# Substitutions in a minibinder against a Prevotellaceae HD domain-containing protein

The target was an HD domain-containing protein from Prevotellaceae.

Target sequence: MNRTQRLSQRVIEYYADNAPVASQIMHTQSVAHFARLIAETEGLDNKTCEMMEEAAWLHDIGCPPARQKYGDSKPPHQECEGKRMVHEWLDNDPDFTAKETSWLADAVGGHHRVTEAHRLHFEPLFEADLIVNLFEGYYKPDMAQHFVNSGAVSTSTGLALFEKLFGAK

Starting binder sequence: SLEELEAEAEAEAREELREYGVEDPENVPAESIVFDSGNYYSVLLILDSPDDRYLIVIVIEKR

Predicted complex (target, then binder):
């Protein structure tokens, strides 16, 4: 089992212990699939695509402790908790270098912020999370055009997917 | 009312900016778009600080 598969199993087991289970696991799996798909279609190297998928698996792990600590999992709260947890999980993991762990933690810690996606180059994760939230109905479909117009969707693949899936150009 | 809904959503979004450490979140220019989602309203706020653009979706249960 490769590094990404072991990480995904850990995330699934974590959510199994920290309800809601099914909806969170399905959301995370869907984001991971689209993030990797976008990264690969953009022509990013295999290591970057792997780490994009790993960041997607990790991106919401801060939600349970944020709910415990703050009574909510609003983006600033869950991002802060998630960043801390990535370090707790991976700082001593020999399969991850310190640089890889830091990038994953920073991506999780900023995954709702478009400027961080550009600065750290996790646009495929950012766009994947938008797509899945639109599918789940958390974001109304008509928001898709506003995401495109505002520059929240910026990769060629993301723009093509938004046009095909949501009619947003 | 629509005005009250937008004000509630905007206040939540500006608190989120405060949690991010944005200076003077009350004066960040904002545009809001309201969507009727059946059992909820969803409000997309686009807030433009000098350094960043924030896209925040606030879900408000119908009264």

All structures and binding effects below were computed rather than measured, and they may be mistaken.

## Helix 1, strand 1 and the surface around target P76

In round 1, the binder was altered by Y20R, and its predicted grip on the target loosened greatly. Y20, in helix 1, had lain against target P75, P76, E79 and R113 and hydrogen-bonded to E79. The variant could not be placed reliably. Aromatic rings stack well on proline, and arginine probably gave up that fit while bringing a positive charge near R113. The starting design remained the parent, the best design so far and the basis of the next round.

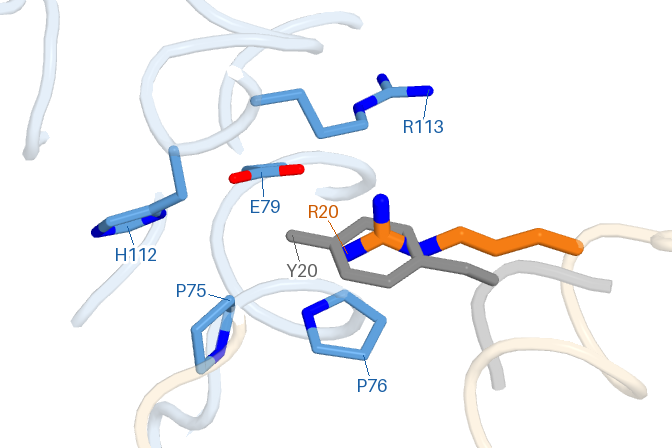
Y20R beside target P75, P76, E79 and R113, with the old side chain in gray, the new one in orange and target residues in blue. In every panel, a dashed line is a polar contact in that particular model; the text follows the consensus of the predictions, so the two can differ.

As for Y20N with D36E in round 2, the binder ended up with far weaker predicted binding and no dependable binding mode. Asparagine was probably too small to cover the prolines. D36, in strand 1, had hydrogen-bonded to target K140 through the backbone, which glutamate could in principle preserve, but the two effects could not be separated. Neither substitution was kept.

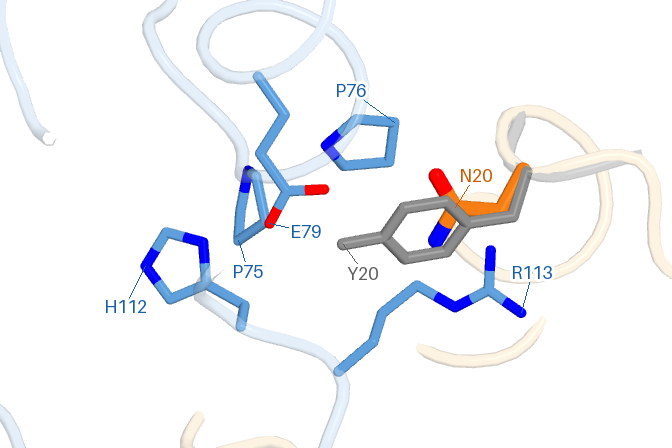
Y20N near target P75, P76, E79 and R113, with the variant laid onto the earlier design's pose.

Compared with the parent, the round 3 binder carrying E19S and F35L showed a large loss of predicted affinity and was discarded. E19 had rested on target P76 and H77, and F35, in strand 1, on K140, D142 and M143. The variant's position on the target was uncertain, but both replacements were smaller and may have left these surfaces uncovered.

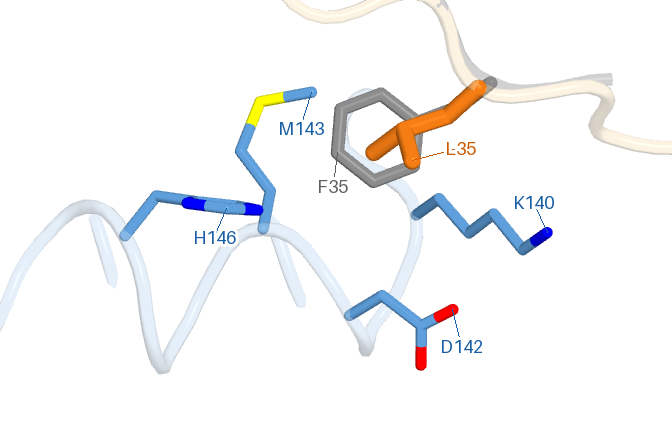
F35L with target K140, D142, M143 and H146.

The E19K and I33L variant of round 4 was predicted to be a far worse binder than the parent, which was retained. Lysine reversed the charge beside target P76 and H77, while leucine moved the branch point of a strand 1 side chain that had touched target H146. With no credible complex to inspect, either could have been responsible.

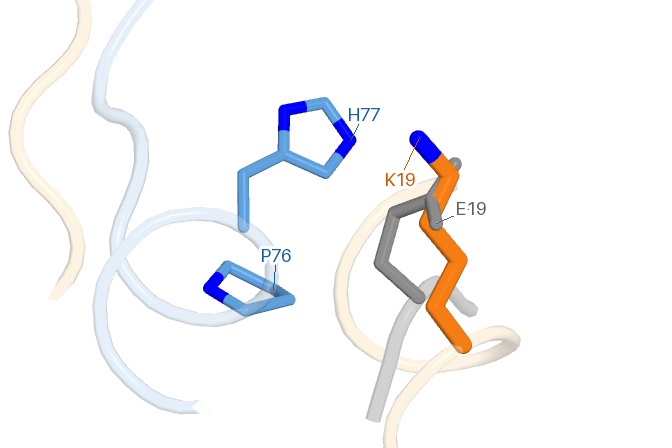
E19K next to target P76 and H77.

Round 5 introduced Y20W and S32A, and the modelled grip tightened. Like tyrosine, W20 contacted target P75, P76, E79 and R113 and hydrogen-bonded to E79. Position 32, in strand 1, made no consistent contact before or after. The broader indole ring may have covered the prolines better while still supplying an NH donor, although an indirect effect of alanine could not be excluded. Both substitutions passed into the new parent.

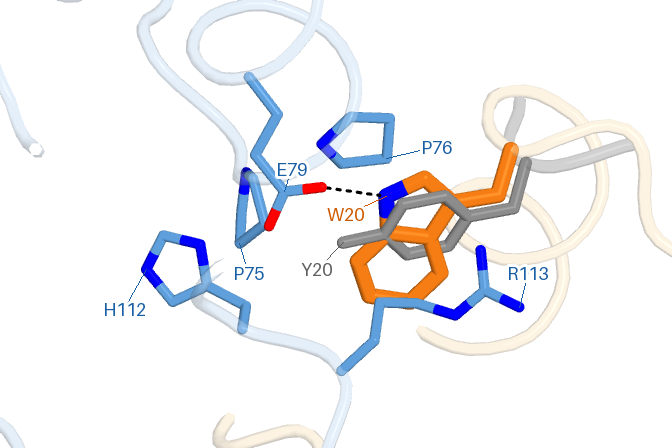
Y20W among target P75, P76, E79, H112 and R113.

## Strand 3 and target Y138 and Y139

With V59F in round 6, the binder ended up binding better in the prediction. V59, in strand 3, had only grazed target Y138, whereas phenylalanine packed against it. The longer aromatic side chain apparently filled a gap that valine could not span, and this variant became the parent.

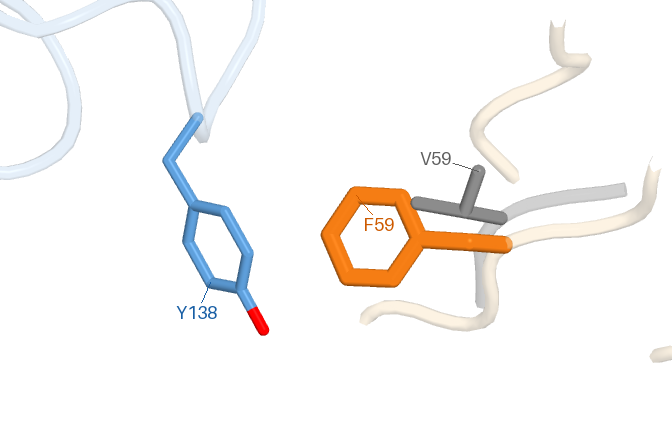
V59F beside target Y138.

Relative to that parent, the V57I binder of round 7 showed a loss of computed affinity. Isoleucine kept valine's contacts with target Y139 and M143 and also reached F147, while binder Y54 parted from target R113. The added carbon may have crowded an already filled site, though the contacts alone did not establish this. Valine was retained.

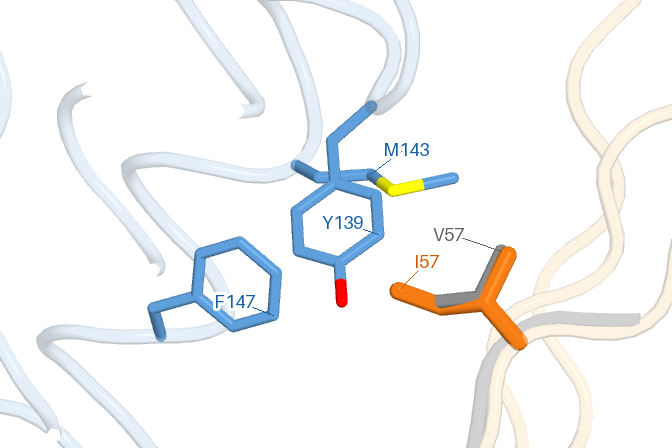
V57I with target Y139, M143 and F147.

The F59W variant of round 8 was predicted to be a worse binder than the parent. Tryptophan still lay against target Y138 and added a hydrogen bond to its backbone. Binder L44 gained contact with target M143, but binder S37 lost its packing on target K140. The bulkier ring may have shifted the sheet at a cost the new bond did not repay, and phenylalanine stayed.

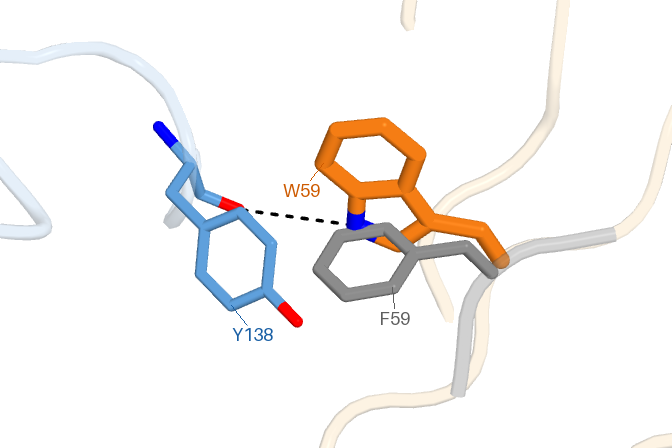
F59W beside target Y138.

## Helix 1 and the face of the sheet

In round 9, the binder received E16Y and W20Y, and its predicted grip loosened sharply. E16, in helix 1, had touched target P76, and Y16 spread onto K74 and P75 as well. Y20 kept the hydrogen bond to E79 but lacked W20's contacts with P75 and H112, and binder Y54 left target R113. Since tyrosine had served at position 20 before, Y16 may have displaced it from P75. The pair was rejected.

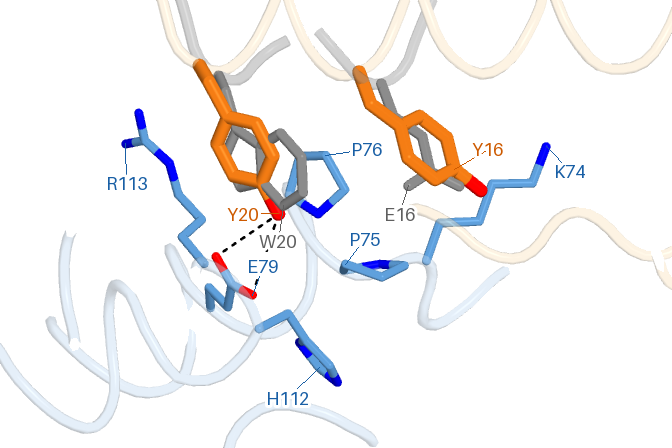
W20Y and E16Y around target K74, P75, P76, E79 and R113.

As for F35M with R53K in round 10, predicted binding ended up far weaker, and the parent stood. M35 retained contact with target D142 and M143 but not K140. In strand 3, K53 reproduced arginine's packing on target S150 and its hydrogen bond to that backbone. Binder W20 lost target H112, and Y54 lost R113. Removal of the flat ring beside K140 was a plausible cause, though it was not tested alone.

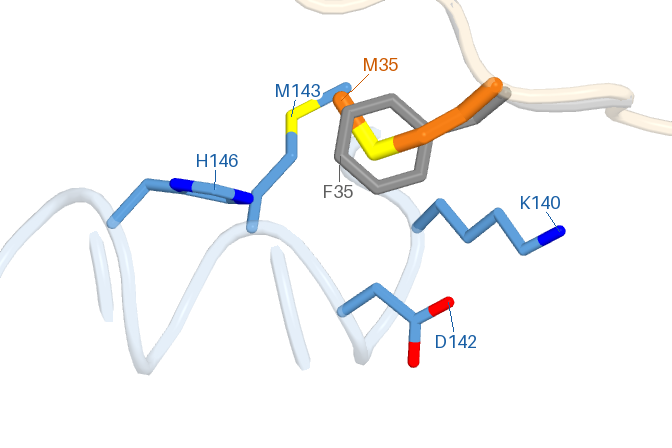
F35M with target K140, D142, M143 and H146.

Compared with the parent, the L55Q binder of round 11 showed a large loss of predicted affinity. L55, in strand 3, had sat against target V114 and A152, and glutamine exchanged these contacts for a hydrogen bond to S150. Binder F35 gained target H146, while W20 lost H112. A polar amide was probably a poor replacement for leucine on this nonpolar surface, and leucine was kept.

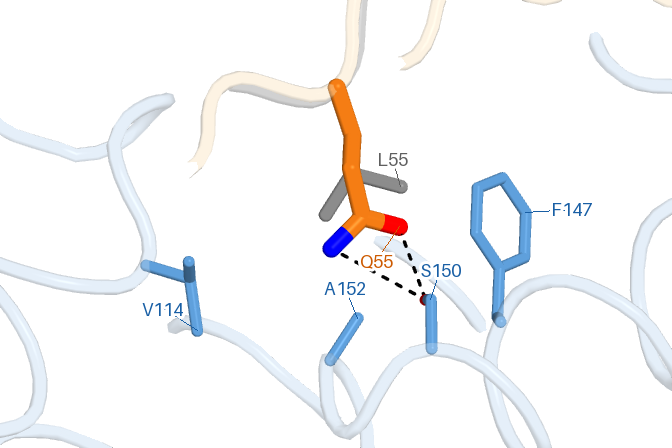
L55Q among target V114, F147, S150 and A152.

The round 12 variant, with E16R and F59D, was modelled as a far worse binder and was dropped. No trustworthy complex emerged. Aspartate removed the ring that had covered target Y138, and arginine placed a positive charge at the P76 contact, near target K74. Either change could have been harmful.

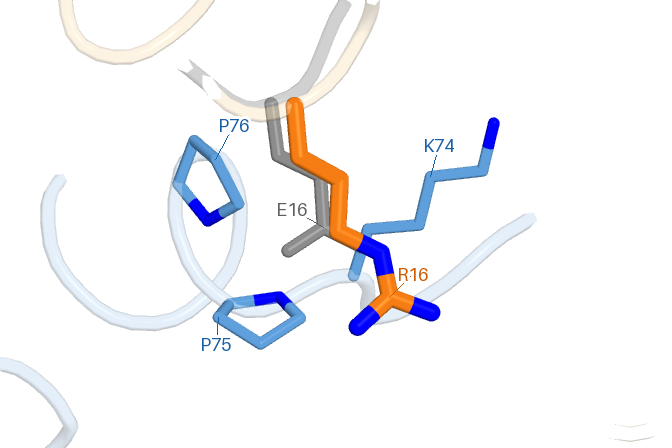
E16R near target K74, P75 and P76.

Round 13 altered the binder by L5V and Y40E, and its predicted grip tightened. Neither position 5, in helix 1, nor position 40, in strand 2, touched the target consistently before or after. Binder S42 came to rest on target K140, and W20 lost contact with H112. These shifts did not clearly explain the gain, which may have been indirect. Both substitutions were carried forward.

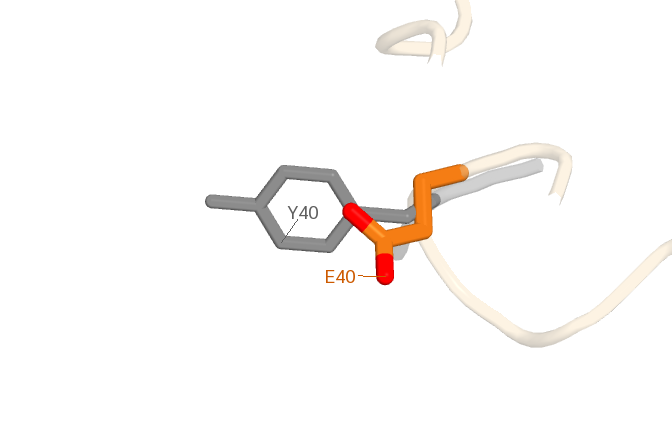
Y40E, with no target residue close enough to be drawn.

With W20H and S42F in round 14, the binder ended up with far poorer predicted binding and no reliable placement. Histidine offered a much smaller, more polar ring to target P75 and P76, while phenylalanine added bulk in strand 2 where serine had met target K140. The contributions could not be distinguished, and the parent was unchanged.

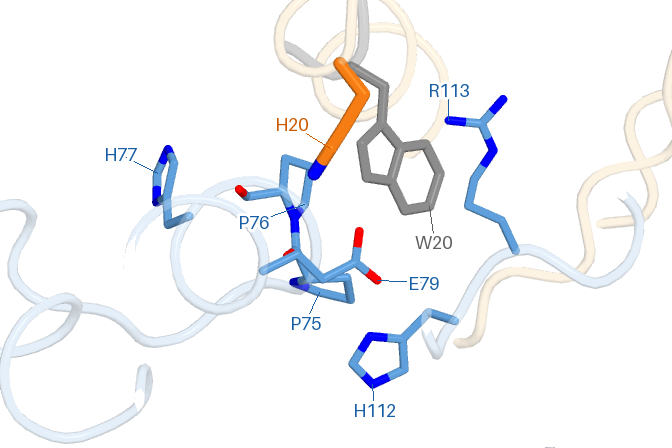
W20H near target P75, P76, E79 and R113, with the variant laid onto the earlier design's pose.

Against the parent, the round 15 binder carrying W20F and I33L showed a steep fall in computed affinity. F20 preserved the packing of W20 but had no donor for target E79, and L33 still touched target H146. Binder L44 gained target M143, whereas D52 lost its salt bridge to R113 and L55 lost V114. The missing hydrogen bond was a likely contributor, but I33L had also accompanied the loss in round 4. Neither was adopted.

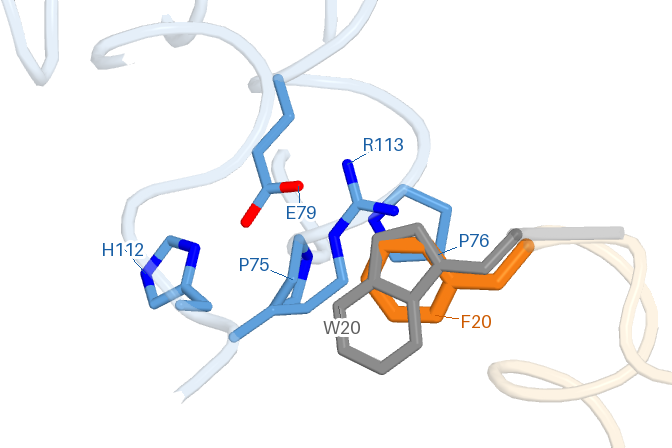
W20F with target P75, P76, E79 and R113.

## Strand 3, helix 1 and the region around target R113

The D52V variant of round 16 was predicted to be about as good a binder as the parent, which it did not replace. D52, in strand 3, had formed a salt bridge with target R113 and a hydrogen bond with T115, whereas valine kept only the packing on T115. Binder Y54 lost target R113 and L55 lost F147, but F35 gained H146 and R53 formed a backbone hydrogen bond with T115. The salt bridge thus seemed dispensable, perhaps because these new contacts compensated.

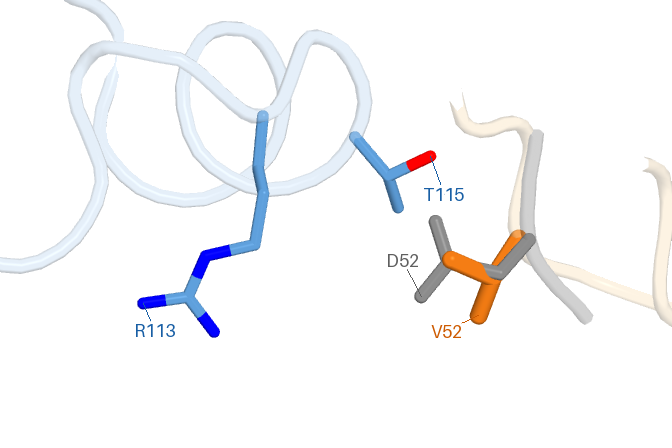
D52V beside target R113 and T115.

In round 17, the binder was altered by E16D and R53A, and its modelled grip loosened. D16 kept target P76 and, like binder E19, gained a salt bridge to target K74. A53 scarcely reached target V114 and T115, giving up arginine's packing on V114 and its hydrogen bond to the S150 backbone. Binder D52 and Y54 also lost their interactions with target R113, and L55 left V114. Losses along strand 3 apparently outweighed the new charge pairs, and the parent was retained.

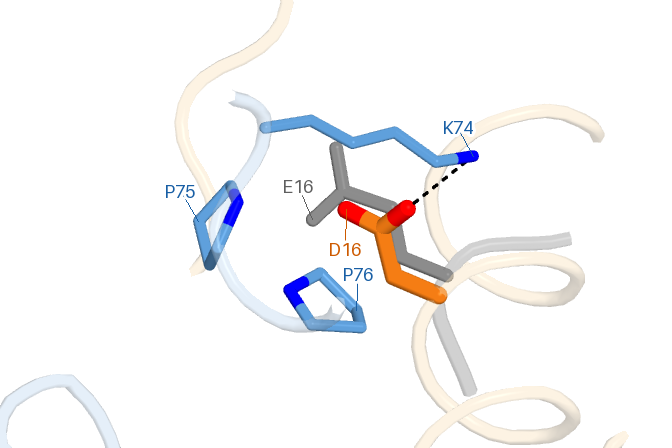
E16D near target K74, P75 and P76.

As for W20Y with D52M in round 18, the binder ended up binding about as well as before in the prediction, and the parent stayed. Y20 matched the contacts of W20, including the hydrogen bond to target E79. M52 traded aspartate's polar interactions for packing on target T115 and E116. Binder R53 again formed a backbone hydrogen bond with T115, and L55 lost F147. Tyrosine therefore appeared workable here, which left tryptophan's share of the round 5 gain uncertain.

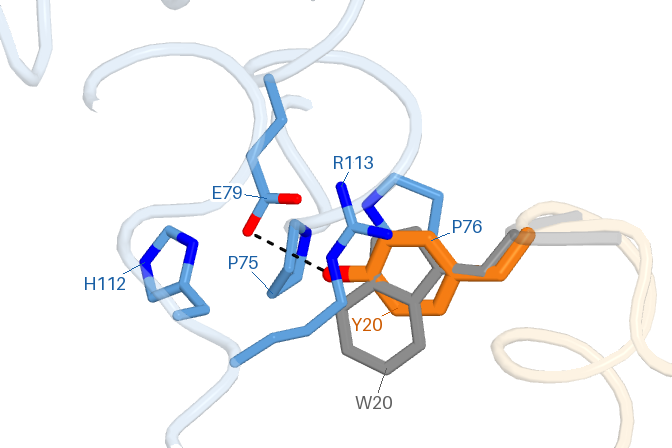
W20Y among target P75, P76, E79, H112 and R113.

Compared with the parent, the round 19 binder carrying I33V and R53Y showed a large loss of predicted affinity and was set aside. V33 still touched target H146. Y53 packed on target V114 and S150 and hydrogen-bonded to the backbone of S150, G151 and A152. However, binder L44 lost target F147, and D52 and Y54 lost their interactions with R113. The rigid ring may have disturbed the seating of the sheet, although valine's part was unresolved.

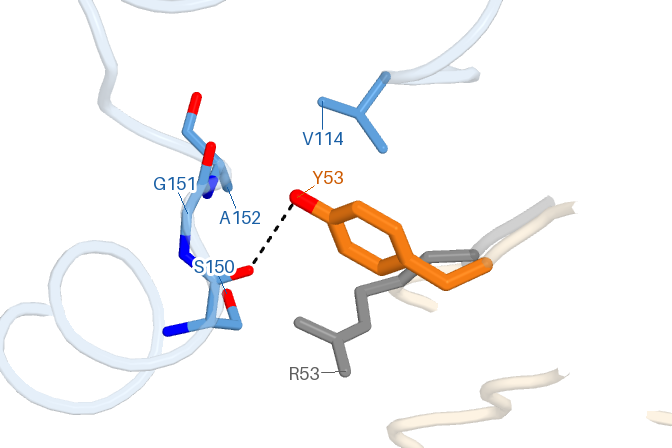
R53Y with target V114, S150, G151 and A152.

## The resulting interface

The best design came from round 13 and carried L5V, Y20W, S32A, Y40E and V59F. It was predicted to bind far better than the starting design, with a confidently modelled interface.

Final binder sequence: SLEEVEAEAEAEAREELREWGVEDPENVPAEAIVFDSGNEYSVLLILDSPDDRYLIVIFIEKR

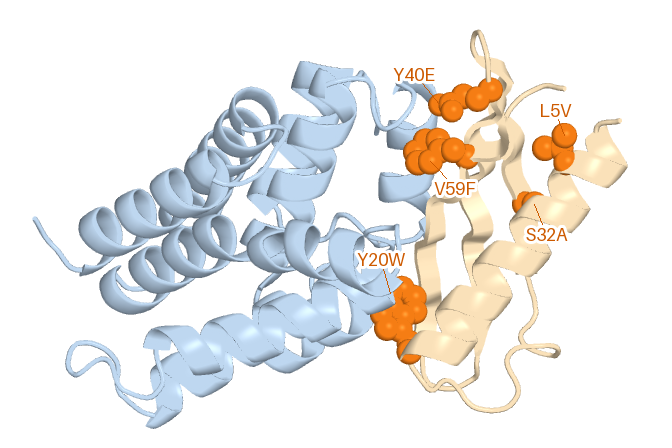
The final complex, with the target in pale blue, the binder in pale orange and side chains that differ from the start as orange spheres.

In helix 1, the predictions favored a large aromatic hydrogen-bond donor at position 20, tryptophan or tyrosine, covering target P75 and P76 and bonding to E79. Arginine was disfavored there, as were variants containing asparagine, histidine or phenylalanine. Glutamates at positions 16 and 19 were best left beside P76, although their replacements were only tested in pairs.

On the sheet, the predictions favored nonpolar side chains of fitting size: leucine at 55 against target V114, F147 and A152, valine at 57 against Y139 and M143, and phenylalanine at 59 against Y138. Evidence from paired substitutions also supported keeping binder F35 over target K140, D142 and M143, I33 on H146, S42 by K140, and R53 between V114 and S150. Position 52 was more permissive, accepting aspartate, valine or methionine.

The models argued against a polar residue at 55 and against further bulk at 57 or 59. Added hydrogen bonds and salt bridges repeatedly failed to improve predicted binding when existing packing was lost alongside them.